Substitutions in an antibody Fv against a helix-turn-helix DNA binding domain protein

The antibody covers a mostly helical surface of its target, a helix-turn-helix DNA binding domain protein. This surface combines a nonpolar patch of alanine, valine and methionine with several acidic side chains and a pair of arginines near the C-terminus.

Target sequence: MSDTARHPSTQHLLDLFEYEHLPEPLQAVSMPFSTLAHALADQLGDGVEMTVGLRKLLESKDAMVRHAVIQRRARGASE

Starting antibody: VH: EVQLQESGPSLVKPSQTLSLTCSVTGDSIILEKWNWIRKFPGNKLEYMGYIIYPSKTKYNPSLESRISITRDTSKNQYYLQLNSVTTEDTATYFCARLGFFRTKDYWGQGTTLTVSS VL: QAVVTQESALTTSPGETVTLTCRSSTGVDLEDALVNWVQEKPDHLFTGLIGGTDNRFPGVPARFSGSLIGDKAALTITGAQTEDEAIYFCALTWKGIMVFGGGTKLTVL

A model of the two together, with the target as the first chain:
Amino acid sequence: MSDTARHPSTQHLLDLFEYEHLPEPLQAVSMPFSTLAHALADQLGDGVEMTVGLRKLLESKDAMVRHAVIQRRARGASE
Amino acid sequence: EVQLQESGPSLVKPSQTLSLTCSVTGDSIILEKWNWIRKFPGNKLEYMGYIIYPSKTKYNPSLESRISITRDTSKNQYYLQLNSVTTEDTATYFCARLGFFRTKDYWGQGTTLTVSS
Amino acid sequence: QAVVTQESALTTSPGETVTLTCRSSTGVDLEDALVNWVQEKPDHLFTGLIGGTDNRFPGVPARFSGSLIGDKAALTITGAQTEDEAIYFCALTWKGIMVFGGGTKLTVL
């Protein structure tokens, strides 16, 4: 598999893993998901199951980032 | 166990290019963020920059015109290049994988580089 | 571009609680940054202590803790020991770049 262009739907999903706009603690949570998503897309290439896999990974990332947000709010309220 | 080892010359002349290698054993470099840090005489630390998959880099703004960090995943190594060095670049250089949450730091032992005529 | 300031030196005694501080320049919100604490012993022996402001790394003694206190990050050693004599650096990650403080030399007498 070369560095050839990806299918636009795959690239669109990969773009949703961008994290640099987040506060640093949330970037630290999100970054591993972005790294993994890009590496898997490069290694395995386009396909229906790649799209499904990236969506599930994105849902996991969103849940983990949301968990970190809840923790930060709790820390501010009780500490 | 992850281990990092710096290698390269111990002496470089002013205006030349400093080139260092970090060899990593015990884990693949592919998915992690890999850093270069230097310690000056007088005990000051300076963060130099990082590289992460696929070859995305970010550099300390004070070095941005002179620094390049690259990697070779087939050799499990990453590299530092610093152009147009002066005596102010004399330091001990460290490669590192830094922890943020519960993942611990991994530091190389450091390699001292002197810039002198 | 953050400037990070630490005490240059502190002295404590075995069994005492000591707090090292780390202050950033104006415009940095420490709640939105990451703070690491690193211990240096001779020769160039760096040991990470705290990451993500308050998370103690595996293997680090429980007497070390990290926190935010007002506009500063803090490393607290509860019950200092003689082997804690070292230089302690804080490192602040802000807008993707890490900046180290000047280091605090801790003497335990």

Residues are numbered sequentially along each chain, without a standard antibody scheme. Every structure here is a prediction, and every outcome is computed from those structures rather than measured.

In the starting model, heavy-chain Leu31, Ile52 and Phe101 cover target Ala28, Val29, Met31 and Thr35, while the light-chain loops surround target Glu24 and reach target Arg72 and Arg75. Each mutant is made from, and compared with, the parent sequence, meaning the best design so far.

1. Changing heavy-chain Tyr53 to Phe decreases predicted affinity. In CDR-H2, the tyrosine rests against target His38, Ala39 and Asp42 and hydrogen bonds to the aspartate. Phenylalanine contacts target Thr35, His38 and Ala39, but has no hydroxyl to offer Asp42. Ring packing apparently does not make up for the lost polar contact, and the parent sequence stays.

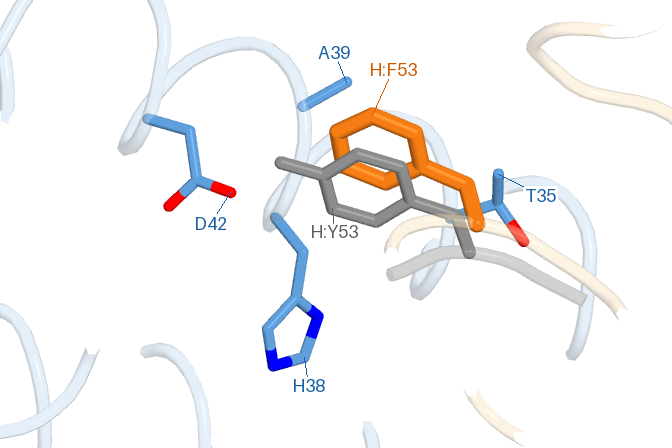
Heavy-chain Tyr53 to Phe, with the old side chain gray, the new one orange, and target Thr35, His38, Ala39 and Asp42 blue. The close-ups each come from a single predicted structure, whose polar contacts are dashed; the text counts only contacts that most of the models share.

2. A mutant combining heavy-chain Leu31 to Gly, heavy-chain Tyr53 to Val and light-chain Leu34 to Lys ranks far lower. In the parent sequence, the two heavy-chain residues lie along the target helix from Thr35 to Asp42, and the light-chain leucine touches target Glu24 and Pro25. The mutant cannot be placed reliably on the target. Smaller side chains and a new charge could each disrupt packing, but their effects cannot be separated.

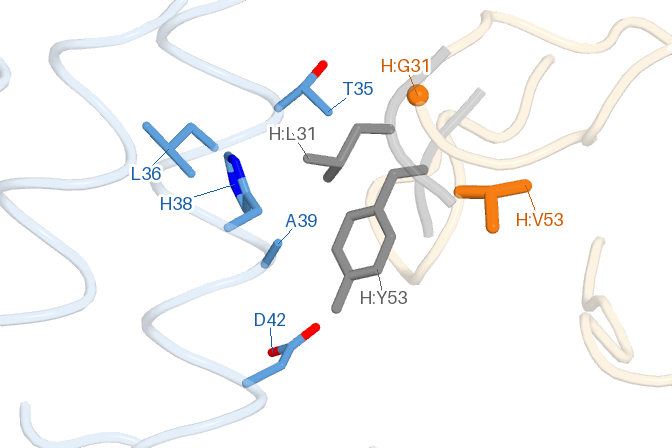
Heavy-chain Tyr53 to Val and Leu31 to Gly beside target Thr35, Leu36, His38, Ala39 and Asp42.

3. Heavy-chain Phe101 to Leu, with light-chain Glu31 to Asp and Trp94 to Tyr, is disfavored by the calculation. The CDR-H3 phenylalanine covers target Ala28 and Val29, whereas leucine finds no consistent contact. Light-chain residue 31 keeps its backbone hydrogen bond to target Arg72, and light-chain residue 94 still only grazes target Glu24. Lost aromatic packing is the likeliest cause, and a new salt bridge from heavy-chain Lys58 to target Glu20 does not rescue the combination.

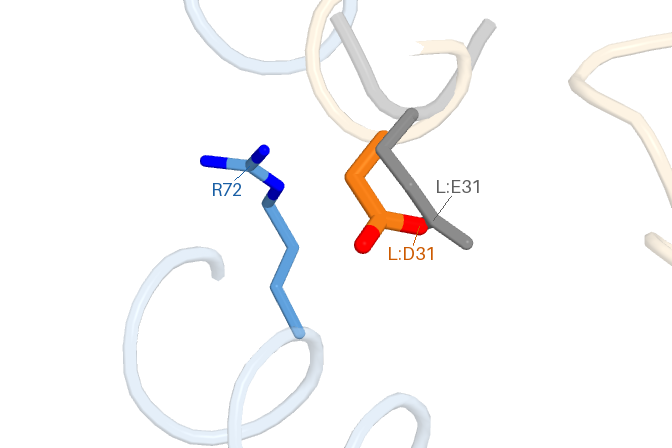
Light-chain Glu31 to Asp beside target Arg72.

4. Light-chain Gly96 to Lys underperforms in silico. This CDR-L3 position keeps its backbone hydrogen bond to target Glu24 and gains packing and a salt bridge with target Glu20. However, heavy-chain Lys56 loses its own bridge to that glutamate, and heavy-chain Tyr53 loses its packing against target Asp42. The lysines may compete for one carboxylate, so that the added contact displaces an existing one.

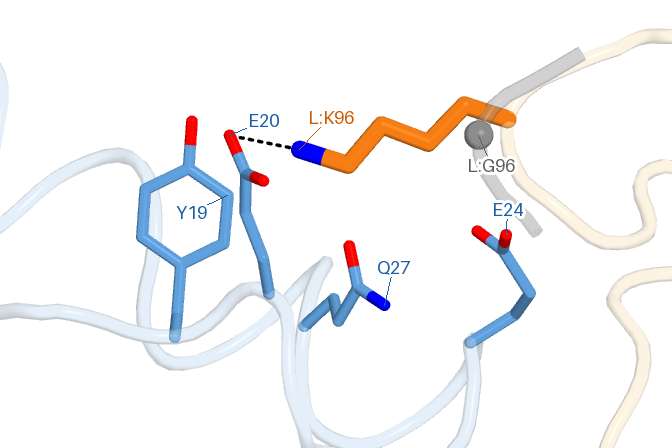
Light-chain Gly96 to Lys among target Tyr19, Glu20, Glu24 and Gln27.

5. With light-chain Glu31 to Thr, Asp32 to Pro and Gly96 to Arg, predicted affinity decreases sharply. No dependable complex emerges. The original CDR-L1 aspartate touches target Pro23, pairs with target Arg72 and shares a backbone hydrogen bond with target Glu24. Proline lacks both the charge and the amide hydrogen, making it a plausible cause, although the other substitutions also alter positions involved in backbone hydrogen bonds to the target.

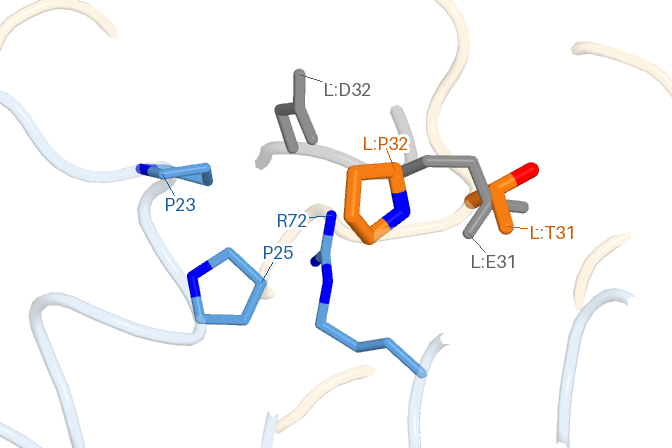
Light-chain Asp32 to Pro and Glu31 to Thr, overlaid on the parent pose near target Pro23, Pro25 and Arg72.

6. Light-chain Asp54 to Glu leaves predicted affinity essentially unchanged. The longer CDR-L2 side chain preserves the salt bridge to target Arg75 and adds packing against it. Elsewhere, heavy-chain Lys33 settles against target Met31, while heavy-chain Tyr53 loses packing with target Asp42. These exchanges bring no clear advantage, and the substitution is not kept.

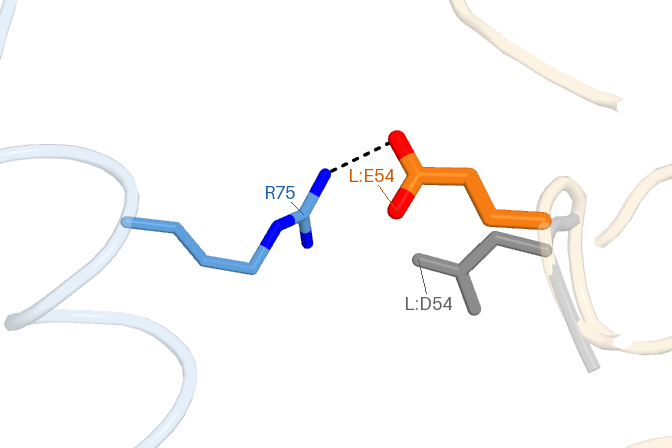
Light-chain Asp54 to Glu beside target Arg75.

7. Together, heavy-chain Lys33 to Arg, heavy-chain Gly99 to Ser and light-chain Trp94 to Tyr rank lower. Arginine lies against target Met31, which the lysine only brushes. Serine, like the glycine, has no stable target partner, and tyrosine stays at the fringe of target Glu24. Heavy-chain Lys58 gains a salt bridge to target Glu20, while light-chain Asp54 loses its bridge to target Arg75. These mixed changes do not clearly explain the decline.

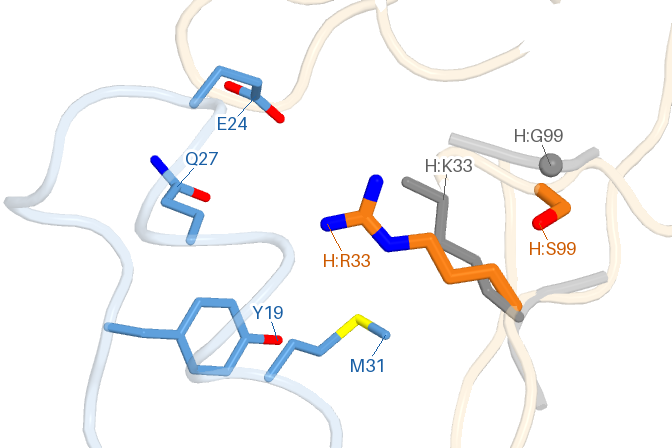
Heavy-chain Lys33 to Arg and Gly99 to Ser with target Tyr19, Glu24, Gln27 and Met31.

8. Heavy-chain Tyr53 to Arg, with light-chain Asp32 to His and Gly96 to His, increases predicted affinity. Arginine gives up target Ala39 and Asp42, but both packs against and hydrogen bonds to target His38. Light-chain His96 keeps the backbone bond to target Glu24, touches Glu20 and hydrogen bonds to Gln27. Light-chain His32 retains its contacts with target Pro23 and Glu24 but loses the Arg72 salt bridge. Heavy-chain Leu31, Ile52 and Lys58 also gain contacts with target Leu36, Thr35 and Glu20, respectively. The new hydrogen bonds and wider packing may explain the gain, though no substitution can be credited alone. This mutant becomes the parent sequence.

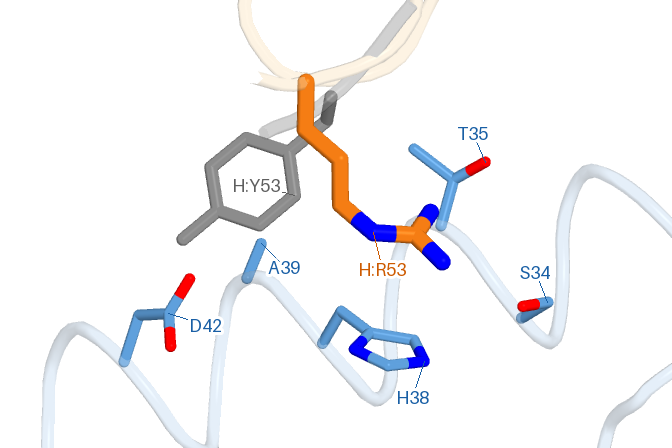
Heavy-chain Tyr53 to Arg beside target Ser34, Thr35, His38, Ala39 and Asp42.

9. Heavy-chain Lys58 to Leu is disfavored by the calculation. The CDR-H2 lysine forms a salt bridge with target Glu20, whereas leucine makes no lasting target contact. A long, positively charged side chain appears better suited to this acidic loop than a nonpolar one.

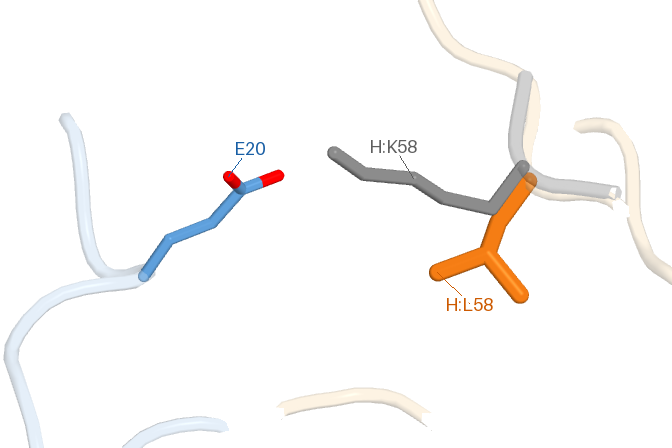
Heavy-chain Lys58 to Leu beside target Glu20.

10. The mutant carrying heavy-chain Leu31 to Val, heavy-chain Arg53 to Thr and light-chain Leu34 to Met underperforms severely in silico. Its position on the target is uncertain. The short, branched valine and threonine may fail to reach target Thr35, Leu36 and His38, while methionine may fit differently against target Glu24 and Pro25. Their individual contributions remain unresolved.

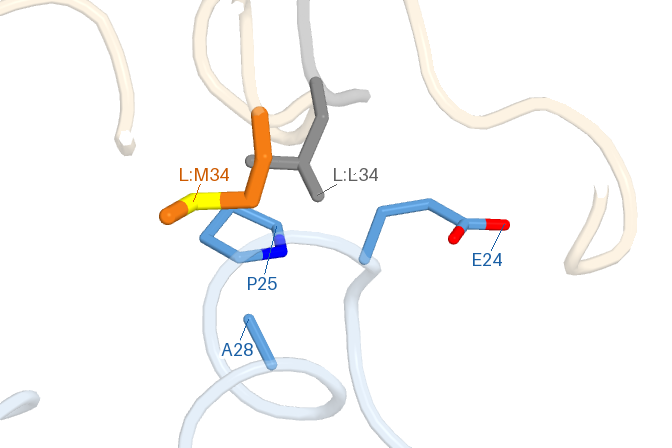
Light-chain Leu34 to Met near target Glu24, Pro25 and Ala28.

11. Heavy-chain Arg53 to Gly, on its own, ranks far lower. Glycine removes the side chain that packs against and hydrogen bonds to target His38, and the prediction no longer settles on a trustworthy complex. Both the missing contact and a more flexible CDR-H2 could contribute.

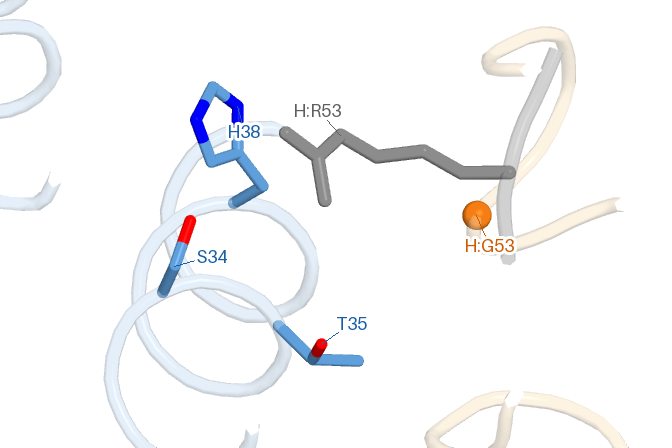
Heavy-chain Arg53 to Gly, overlaid on the parent pose near target Ser34, Thr35 and His38.

12. Light-chain Trp94 to Tyr ranks about level with the parent sequence. Either ring only skims target Glu24, which probably explains the tolerance, and tryptophan stays. The result suggests that mutants 3 and 7 suffer from their other substitutions, although their parent sequence is different.

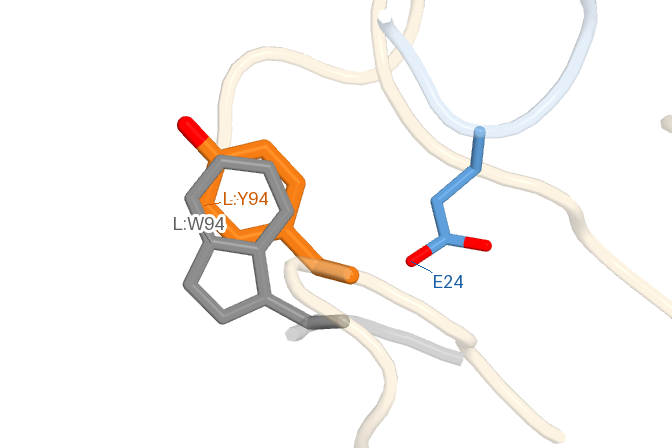
Light-chain Trp94 to Tyr beside target Glu24.

13. Changing heavy-chain Ile52 to Gly, Phe100 to Leu and Phe101 to Pro greatly decreases predicted affinity. In the parent sequence, the isoleucine lies on target Met31 and Thr35, both phenylalanines meet target Ala28, and the second also reaches Val29. The mutant yields no credible docked arrangement. Stripping much of the cover from the nonpolar patch is a likely cause, and proline may also distort CDR-H3.

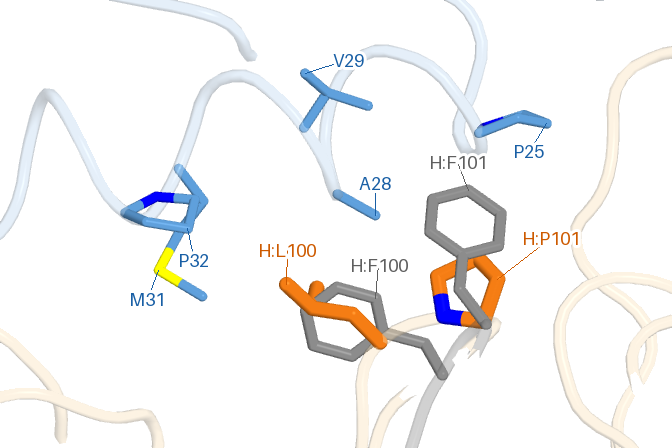
Heavy-chain Phe100 to Leu and Phe101 to Pro, overlaid on the parent pose near target Pro25, Ala28, Val29, Met31 and Pro32.

14. Heavy-chain Ile52 to Tyr, with light-chain His32 to Ile and Ala33 to Lys, is strongly disfavored by the calculation. The model is too uncertain to assign new contacts. Tyrosine may crowd target Met31 and Thr35, isoleucine may disturb the backbone bond to target Glu24, and lysine adds bulk and charge where alanine scarcely reaches target Glu24 and Pro25. Any of these could be responsible.

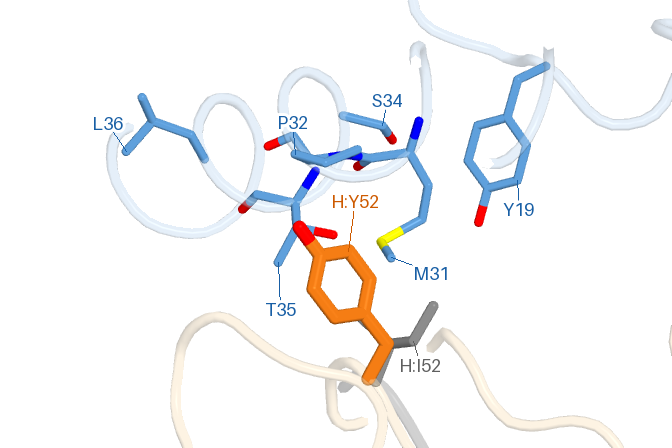
Heavy-chain Ile52 to Tyr, overlaid on the parent pose near target Tyr19, Met31, Ser34 and Thr35.

15. Light-chain His32 to Asp outperforms the parent sequence in silico. Restoring the starting residue recovers the salt bridge to target Arg72 while preserving the Pro23 packing and the Glu24 backbone bond. Charge pairing is the probable source of the gain. Mutant 8 thus appears to rank higher despite this histidine, showing how a favorable combination can conceal an unfavorable substitution. The aspartate is carried into the new parent sequence.

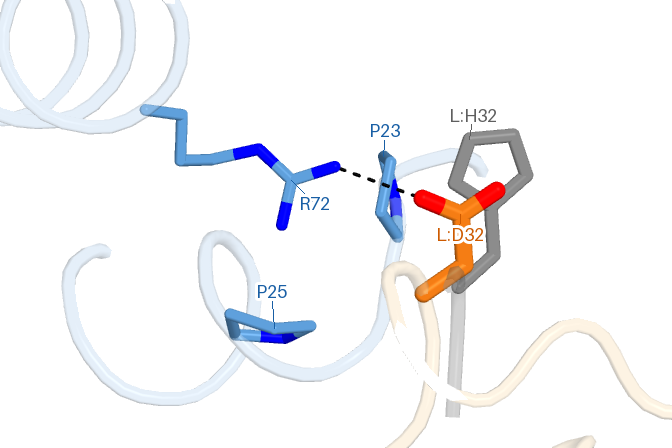
Light-chain His32 to Asp near target Pro23, Pro25 and Arg72.

16. With light-chain Asp54 to Thr, predicted affinity holds roughly steady. The salt bridge to target Arg75 disappears, and heavy-chain Phe100 gains contact with target Met31. Since glutamate is also tolerated here, the bridge may contribute little, or the new packing may offset its loss. The parent sequence keeps aspartate.

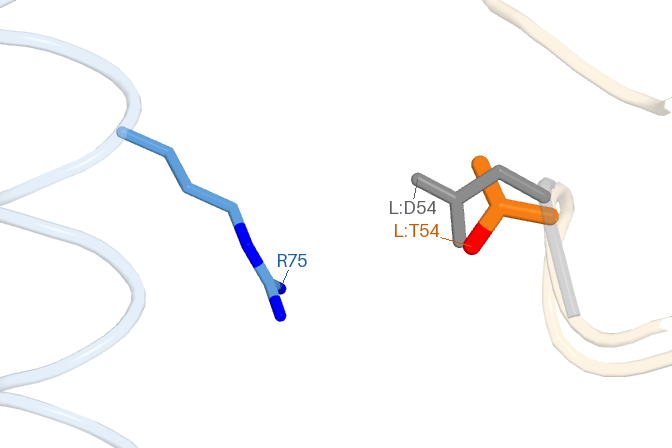
Light-chain Asp54 to Thr beside target Arg75.

17. Heavy-chain Lys56 to Asp, with light-chain Asp32 to Ser and Asp54 to Gly, ranks lower. The lysine bridges target Glu18 and Glu20 and lies against Tyr19 and Glu20. Its replacement hydrogen bonds to target Tyr19 but brings a negative charge close to Glu20. Serine keeps only the backbone bond to target Glu24, and glycine loses target Arg75. Poorer charge matching probably explains the decline, with mutants 15 and 16 suggesting that the serine costs more than the glycine.

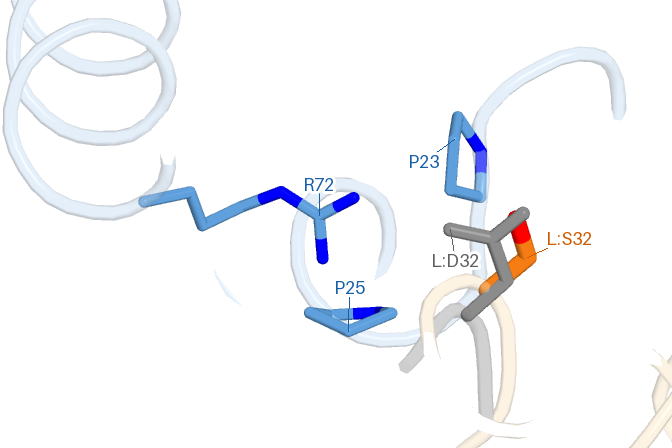
Light-chain Asp32 to Ser near target Pro23, Pro25 and Arg72.

18. Heavy-chain Ile52 to Phe brings a large decrease in predicted affinity. Isoleucine fits against target Met31 and Thr35, whereas the mutant has no well-defined placement. Both residues are hydrophobic, so size and shape probably matter here. The declines with glycine and tyrosine agree with this reading, although those mutants carry other substitutions.

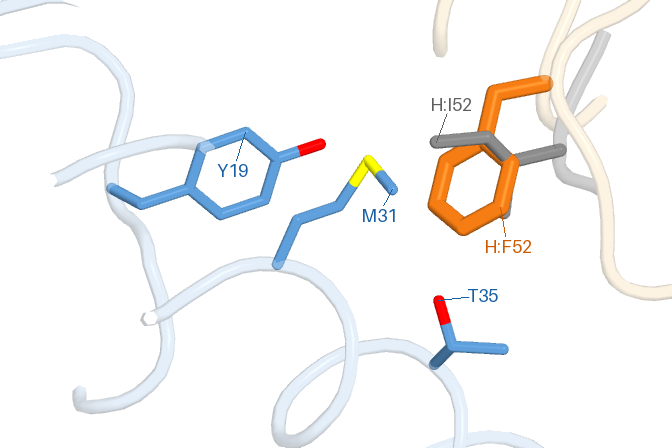
Heavy-chain Ile52 to Phe, overlaid on the parent pose near target Tyr19, Met31 and Thr35.

The best design overall is mutant 15, which ranks higher than the starting antibody and has a confidently predicted interface. It differs from the start by heavy-chain Tyr53 to Arg and light-chain Gly96 to His.

Final antibody: VH: EVQLQESGPSLVKPSQTLSLTCSVTGDSIILEKWNWIRKFPGNKLEYMGYIIRPSKTKYNPSLESRISITRDTSKNQYYLQLNSVTTEDTATYFCARLGFFRTKDYWGQGTTLTVSS VL: QAVVTQESALTTSPGETVTLTCRSSTGVDLEDALVNWVQEKPDHLFTGLIGGTDNRFPGVPARFSGSLIGDKAALTITGAQTEDEAIYFCALTWKHIMVFGGGTKLTVL

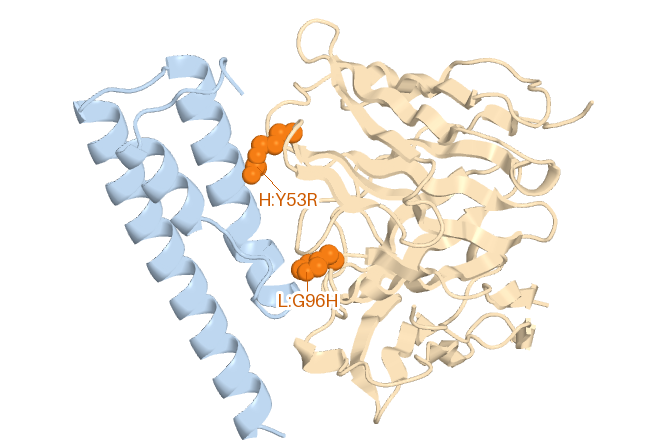
The final complex, with the target pale blue, the antibody pale orange, and heavy-chain Arg53 and light-chain His96 as orange spheres.

Against this target, the predictions favor a closely fitted nonpolar center bordered by matching charges. In that center, heavy-chain Phe100 and Phe101 cover target Ala28 and Val29, while the aliphatic heavy-chain Ile52 and Leu31 cover target Met31, Thr35 and Leu36. Around it, the calculation favors lysines at heavy-chain 56 and 58 facing the target's acidic loop, and aspartate at light-chain 32 facing target Arg72. Heavy-chain Arg53 and light-chain His96, favored as a pair, supply hydrogen bonds to target His38 and Gln27, and the light-chain loops hold target Glu24 through backbone hydrogen bonds.

Light-chain positions 54 and 94 tolerate the single substitutions tried, without predicted benefit. The predictions argue against an aromatic ring at heavy-chain 52, a small residue at heavy-chain 53 and a lysine at light-chain 96. Less directly, through combined substitutions, they also disfavor removing the CDR-H3 rings, placing an acid at heavy-chain 56 or putting proline at light-chain 32.